User: How does a small helical binder grip a site where greasy side chains lie beside charged ones and exposed loop backbone? The target is a PilT protein domain protein from Cyanobacteriota, and the minibinder has 64 residues.

Target sequence: MKVLIDTNIILDLALIRKPFYQEADEIFTFIEQGKITAFISATTFTDIYYILRKQKGKYWTFEFLQRLSALCKINPITEEVIIKAINNSYKDFEDDIQYYSAIINNLNVIVTRNIKDFPKDNITILQPEELIFILTEQ

Starting binder: MSYLYKLSNSELKKLKNKVVAELIQLQQEYGAESDSKRIAELKAQIAEANSIIWAIRRILKERD

Backbone model:
């Protein structure tokens, strides 16, 4: 199962954002175990860098990004991704870029706390607890 | 979908898991399909699967 990890889940993990941290941590445990193939939008790296650097400093942030990039595959943000996001606006442009990066790379699932923020016709949108339940019931 | 309200939380989660697995398969098939009649059928099946998942999400939230 190929899963795009929404930016906010990564921030929940990195910043220990309660009550969401435990589910984010559990998802990354499944990634470490190889139970899912996790993908992250290339734009997510710039987003989390600027947030984490201000709160955790540069050294900690680069160590986190290094670990993240070792665990997850990176979805490229191509011209096609950008053009599709511009021409098919939904609710938020950054989310639309993540969405089309997932569609173009043939991913199966987007995992997010904000399931209403993504179109649901072309890819399955799951909450963290729903993904955890599926993986636990295997 | 009044029948969903008769199910326990555990039964709802298991049903949702089954429908999610079907939805993933339907959406993969939809992405590869070029026949217009089959595309229309897949859209209807995807819409139905999403309707069931959203109804279950709503019921579980109300019970939380």

Reply: It has to cover the nonpolar surface while giving new partners to any polar groups it cuts off from water. Every structure and binding verdict here is computed rather than measured. Each variant makes one replacement in the baseline, the best design so far, and is compared with it.

User: Binder Arg57, in helix 3, rests on target Ile115, hydrogen-bonds to the Ile125 backbone and forms a salt bridge with Glu130. Evaluate R57K: better binder, worse binder, or equivalent?

Reply: A far worse binder, as predicted. No reliable bound arrangement emerges. Lysine keeps the charge, so the position probably also needs arginine's reach and its ability to donate hydrogen bonds in several directions.

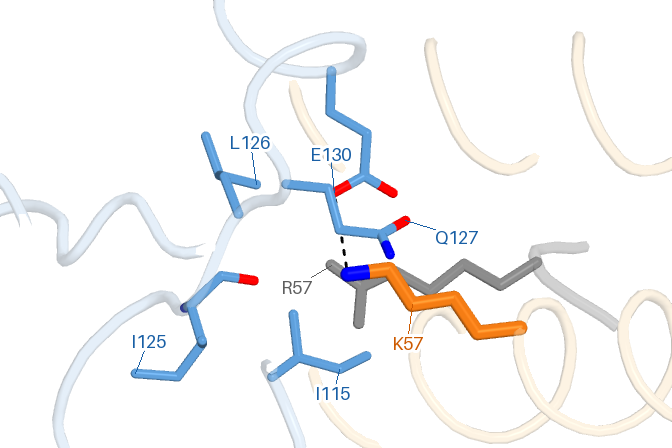
R57K, with the old side chain in gray, the new one in orange, and target residues including Ile115, Ile125 and Glu130 in blue. Here and below, any dashes link polar atoms that lie close in one sampled model; some don't hold up in repeat predictions, and the text doesn't count them.

User: Binder Gln27, in helix 2, lies along a target loop, hydrogen-bonding to the backbone of Lys120, Asp121, Ile123 and Thr124 and to the Thr124 side chain. Does Q27R push affinity up or down?

Reply: Down, steeply, in the prediction. The variant cannot be placed on the target with confidence. Glutamine's amide both donates and accepts hydrogen bonds, whereas arginine's longer side chain only donates, so it likely cannot match this loop.

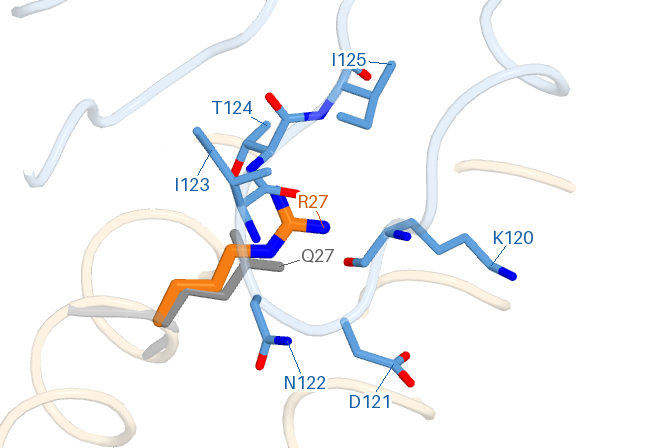
Q27R laid onto the earlier design's pose, beside target residues Lys120 through Ile125.

User: Binder Asn17, in helix 2, touches target Phe133 and Ile134. In deciding what to keep, should we expect N17L to bind worse than the baseline?

Reply: Yes, it is expected to bind far worse. The binder shifts, and Leu17 meets target Glu130 and Phe133. Binder Lys13 leaves target Phe133, and binder Ile24 leaves target Val109 and Thr124. Leucine's shape may fit poorly here, displacing the helix.

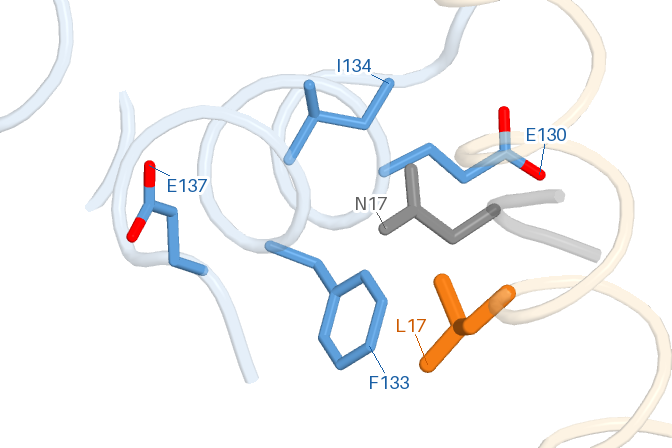
N17L with target Glu130, Phe133, Ile134 and Glu137.

User: Return to binder Gln27 and its hydrogen bonds with the target loop. Classify the effect of Q27M on binding as increased, decreased, or unchanged.

Reply: Greatly decreased, by prediction. The binder repositions, setting Met27 against target Asn108 and Val109 and rearranging other contacts. Methionine is similar in length but has no amide, which suggests that the hydrogen bonds keep the binder in register.

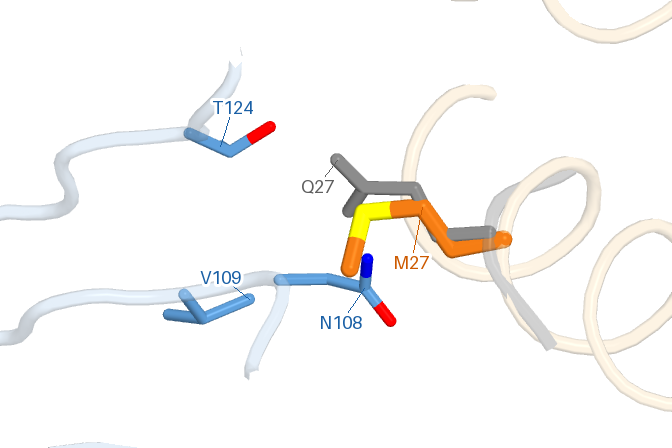
Q27M with the old binder laid onto the new pose, near target Asn108, Val109 and Thr124.

User: R57F puts an aromatic ring where binder Arg57 meets target Ile115, Ile125 and Glu130. Is that a better, worse or equivalent binder?

Reply: A much worse predicted binder, with no dependable placement. Phenylalanine could in principle cover target Ile115, but it offers neither the hydrogen bond nor the salt bridge, a likely reason for the drop.

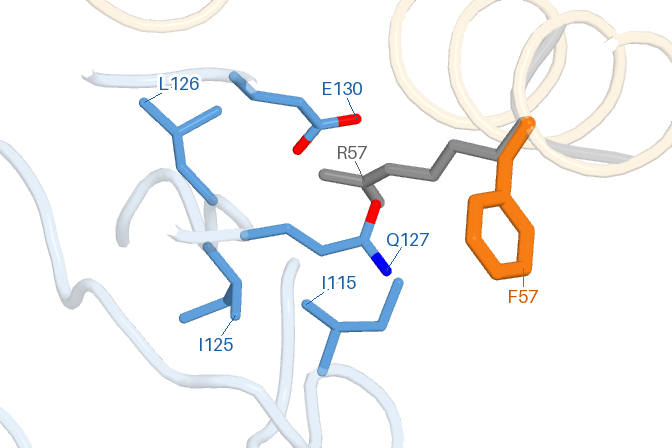
R57F laid onto the earlier design's pose, with target Ile115, Ile125 and Glu130.

User: R57E reverses the charge of that same arginine, the partner of target Glu130. In your view, does affinity go up or down?

Reply: Modelled affinity goes far down, and the bound structure is uncertain. Glutamate would presumably repel target Glu130, and it cannot donate a hydrogen bond to the target backbone.

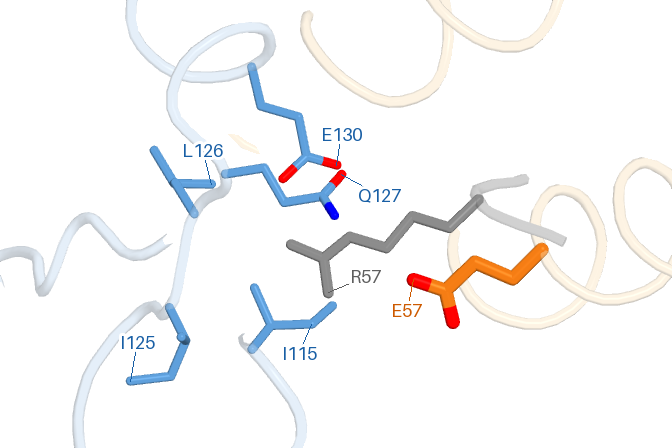
R57E with target Ile115, Ile125 and Glu130.

User: R57Y brings a ring and a hydroxyl to where the arginine touches target Ile115 and bonds to Ile125. Should this variant bind worse than the baseline?

Reply: Yes, far worse by prediction, again without a trustworthy complex. A single neutral hydroxyl apparently cannot stand in for a charged group that engages two partners.

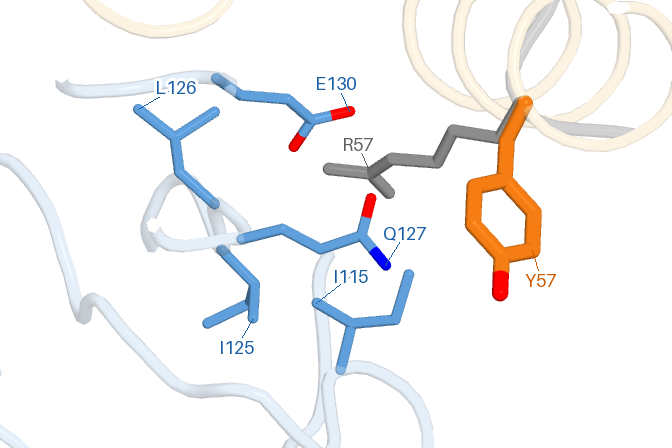
R57Y laid onto the earlier design's pose, with target Ile115, Ile125 and Glu130.

User: Binder Lys14, in helix 2, only grazes target Phe133 and Glu137. Is binding increased, decreased, or unchanged with K14E?

Reply: Computed binding is sharply decreased. Glu14 makes no lasting contact, and binder Lys13, Asn17 and Ile46 lose target Phe133, Ile134 and Asp121, respectively. Repulsion from target Glu137 may contribute, though so faint an original contact hardly explains the size of the loss.

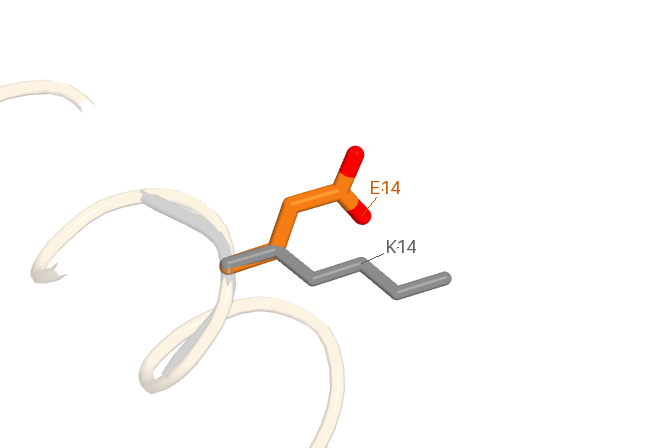
K14E with the old binder laid onto the new pose and no target residue close enough to draw.

User: Binder Trp54, in helix 3, lies against target Ile115, Lys116 and Lys120. Evaluate W54D: better, worse, or equivalent?

Reply: A better binder in the prediction, so W54D joins the baseline. Asp54 forms a salt bridge with target Lys120. Beside two lysines, a small acid seems more useful than a broad ring.

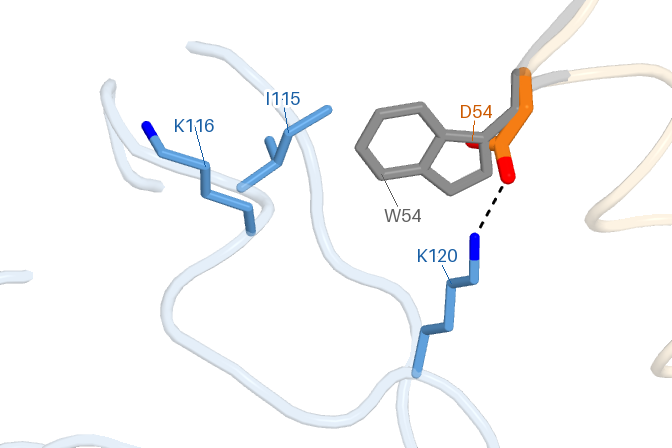
W54D with target Ile115, Lys116 and Lys120.

User: Binder Val20, in helix 2, sits on target Leu126 and Ile134. Which way does V20A move affinity?

Reply: Far down, as modelled. Ala20 scarcely reaches either residue. Binder Gln27 loses its bonds to target Thr124, and binder Ile46 leaves target Asp121, although binder Lys16 gains a salt bridge with target Glu129. Valine's two extra methyl groups probably fill this hydrophobic patch and steady the contacts around it.

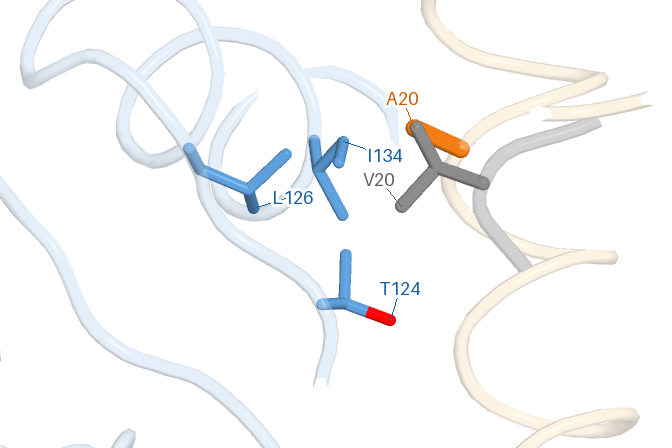
V20A with target Thr124, Leu126 and Ile134.

User: Binder Asn50, in helix 3, touches target Lys120 and hydrogen-bonds to its backbone. Should the N50D variant bind worse than the baseline?

Reply: Yes, predicted binding is much worse. Asp50 holds no steady contact, and binder Gln27 loses its backbone bonds to target Lys120, Asp121 and Ile123. Binder Lys16 again pairs with target Glu129. Asparagine likely donates to a backbone carbonyl, which aspartate cannot do, so a nearby lysine does not always call for an acid.

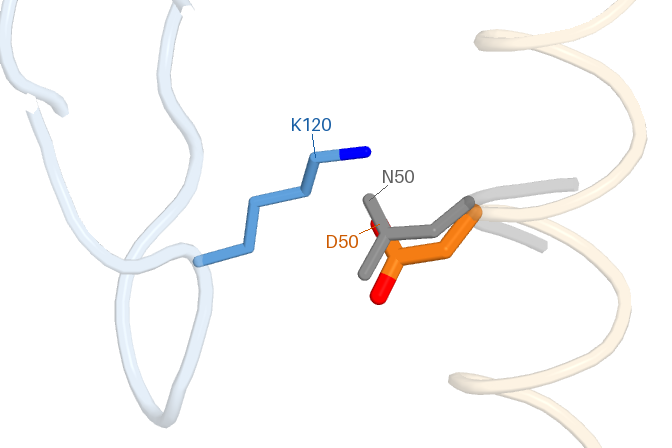
N50D with target Lys120.

User: Binder Leu23, in helix 2, leans on target Thr124. Classify binding with L23T as increased, decreased, or unchanged.

Reply: Strongly decreased in the calculation. Thr23 still touches target Thr124, but binder Lys13 and Asn17 lose target Phe133 and Ile134, respectively, and binder Gln27 loses its bond to target Lys120. Threonine is shorter and less suited to helices, which may unsettle helix 2.

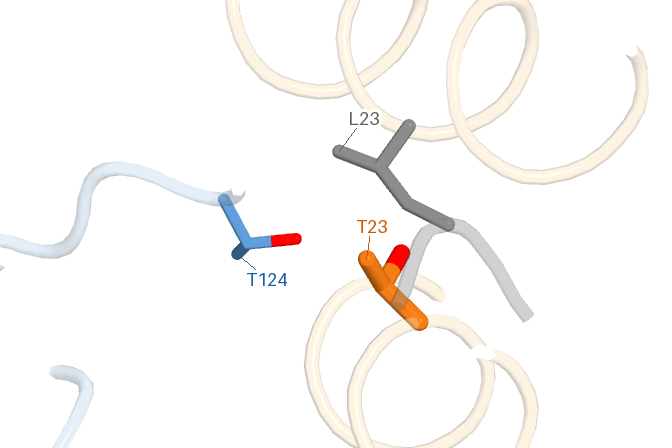
L23T with target Thr124.

User: Binder Gly31, in helix 2, has no consistent target contact. Does G31R make a better, worse or equivalent binder?

Reply: A better one, by prediction, and G31R is carried forward with W54D. Arg31 hydrogen-bonds to the backbone of target Leu107 and Asn122, and binder Ile24 gains contact with target Asn108. The long side chain appears to recruit unused backbone groups, and replacing glycine may also firm up the helix.

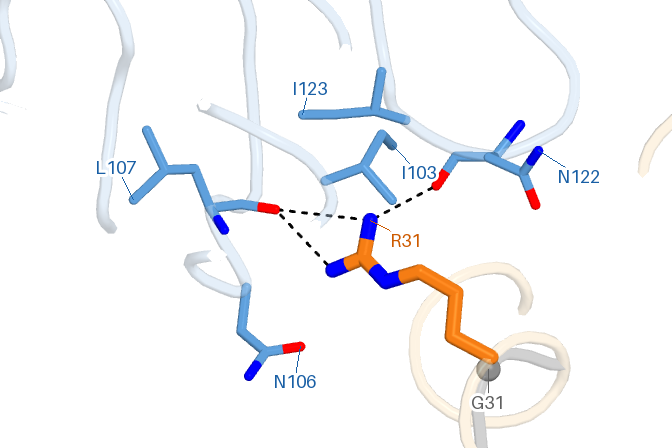
G31R with target Ile103, Asn106, Leu107 and Asn122.

User: In this baseline, binder Arg57 still engages target Ile115, Ile125 and Glu130. Does R57M push affinity up or down?

Reply: Predicted affinity falls a long way, and no convincing complex forms. Methionine mimics arginine's flexible stem but lacks its charged tip, again pointing to the guanidinium group as the important part.

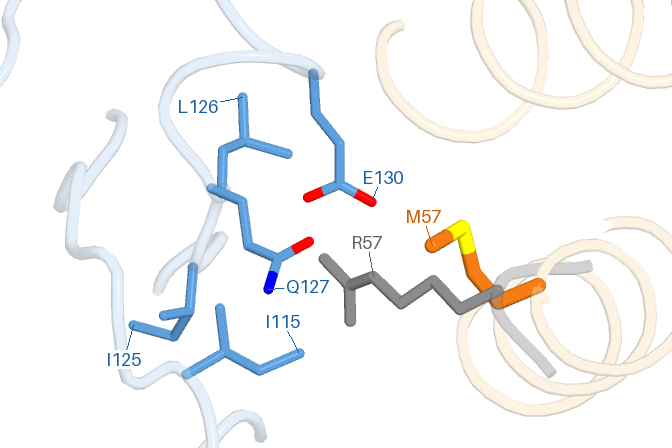
R57M with target Ile115, Ile125 and Glu130.

User: The binder's Met1 lies in a loop without any regular target contact. For choosing what to keep, should M1L bind worse than the baseline?

Reply: No, it is expected to bind about the same, and the baseline keeps methionine. Leu1 makes no lasting contact either, which probably explains the indifference.

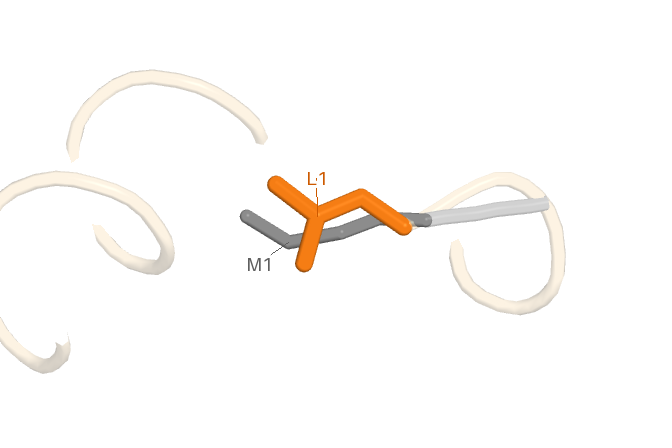
M1L, with no target residue close enough to draw.

User: Binder Lys13, in helix 2, rests against target Phe133. Is binding increased, decreased, or unchanged by K13Y?

Reply: Essentially unchanged, as computed, so Lys13 stays. Tyr13 touches the same target ring, suggesting that either a lysine stem or an aromatic face can supply this contact.

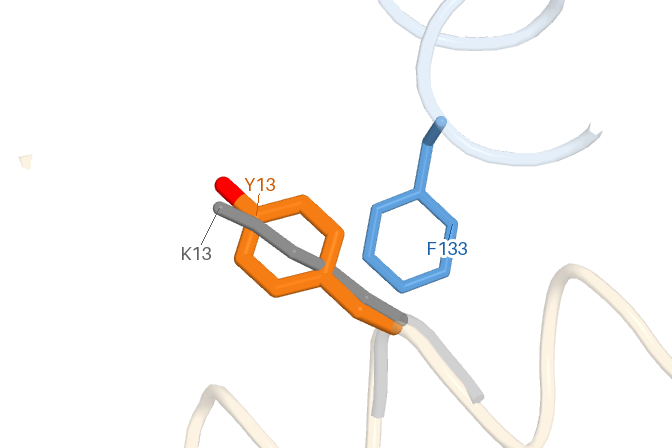
K13Y with target Phe133.

User: Binder Asn17 still touches target Phe133 and Ile134. Evaluate N17V: better binder, worse binder, or equivalent?

Reply: A better predicted binder, and N17V enters the baseline. Val17 keeps both contacts, presumably matching these nonpolar partners better than an amide does. Since leucine fares far worse in the starting design, compact shape seems to matter alongside hydrophobicity.

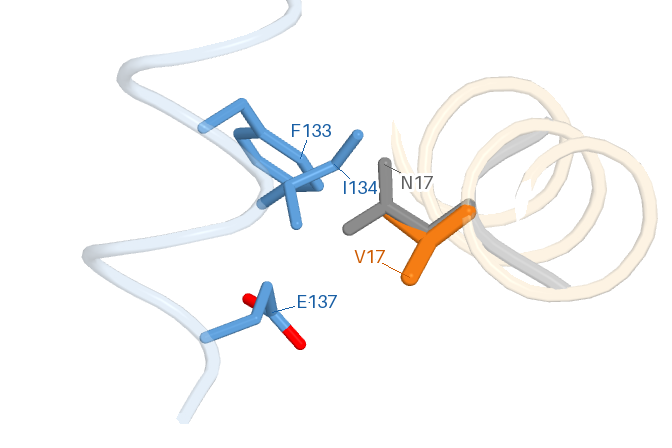
N17V with target Phe133, Ile134 and Glu137.

User: Binder Ile24, in helix 2, nestles against target Asn108, Val109 and Thr124. Does I24F send affinity up or down?

Reply: Far down, in the prediction. Of those partners, Phe24 keeps only Asn108. Binder Val20 also loses target Ile134, and binder Arg31 loses a contact with target Ile103. The ring is probably too bulky for the space isoleucine fills.

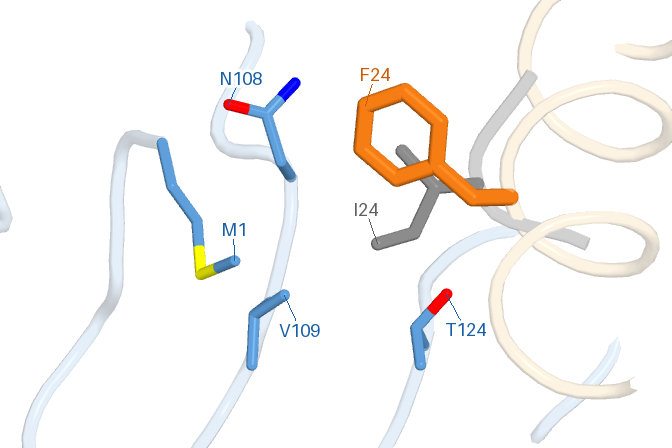
I24F with target Met1, Asn108, Val109 and Thr124.

User: Which design comes out best overall?

Reply: The one carrying G31R/W54D/N17V. It is predicted to bind far better than the start, with a confidently modelled interface.

Its sequence: MSYLYKLSNSELKKLKVKVVAELIQLQQEYRAESDSKRIAELKAQIAEANSIIDAIRRILKERD

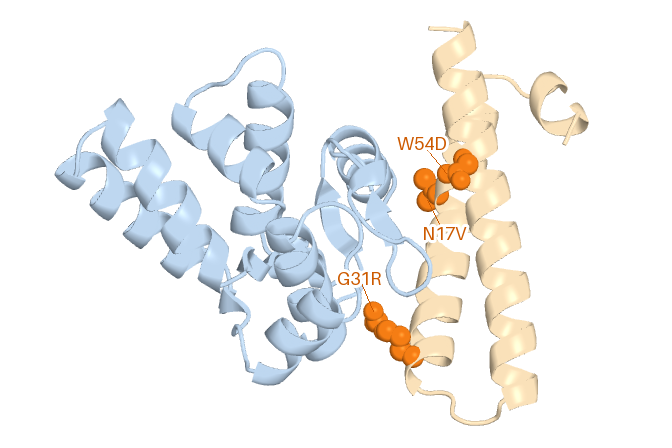
The whole final complex, with the target pale blue, the binder pale orange and the side chains that differ from the start as orange spheres.

User: What does this target want from a binder?

Reply: The predictions favor side chains that hydrogen-bond to its exposed backbone: the amides of binder Gln27 and Asn50, and the long reach of Arg31 and Arg57. They also favor matched charges, with binder Asp54 facing target Lys120 and binder Arg57 facing target Glu130. Binder Lys16 pairs with that glutamate too, though no variant tests it.

Along binder helix 2, they favor closely fitted aliphatic side chains: Val17 and Val20 on the patch formed by target Leu126, Phe133 and Ile134, and Leu23 and Ile24 around target Thr124. Binder positions 1 and 13 tolerate the replacements tried.

On the binder, the predictions argue against replacing Gln27 or Arg57, placing acids at 14 or 50, shrinking the side chains at 20 or 23, and using leucine at 17 or phenylalanine at 24.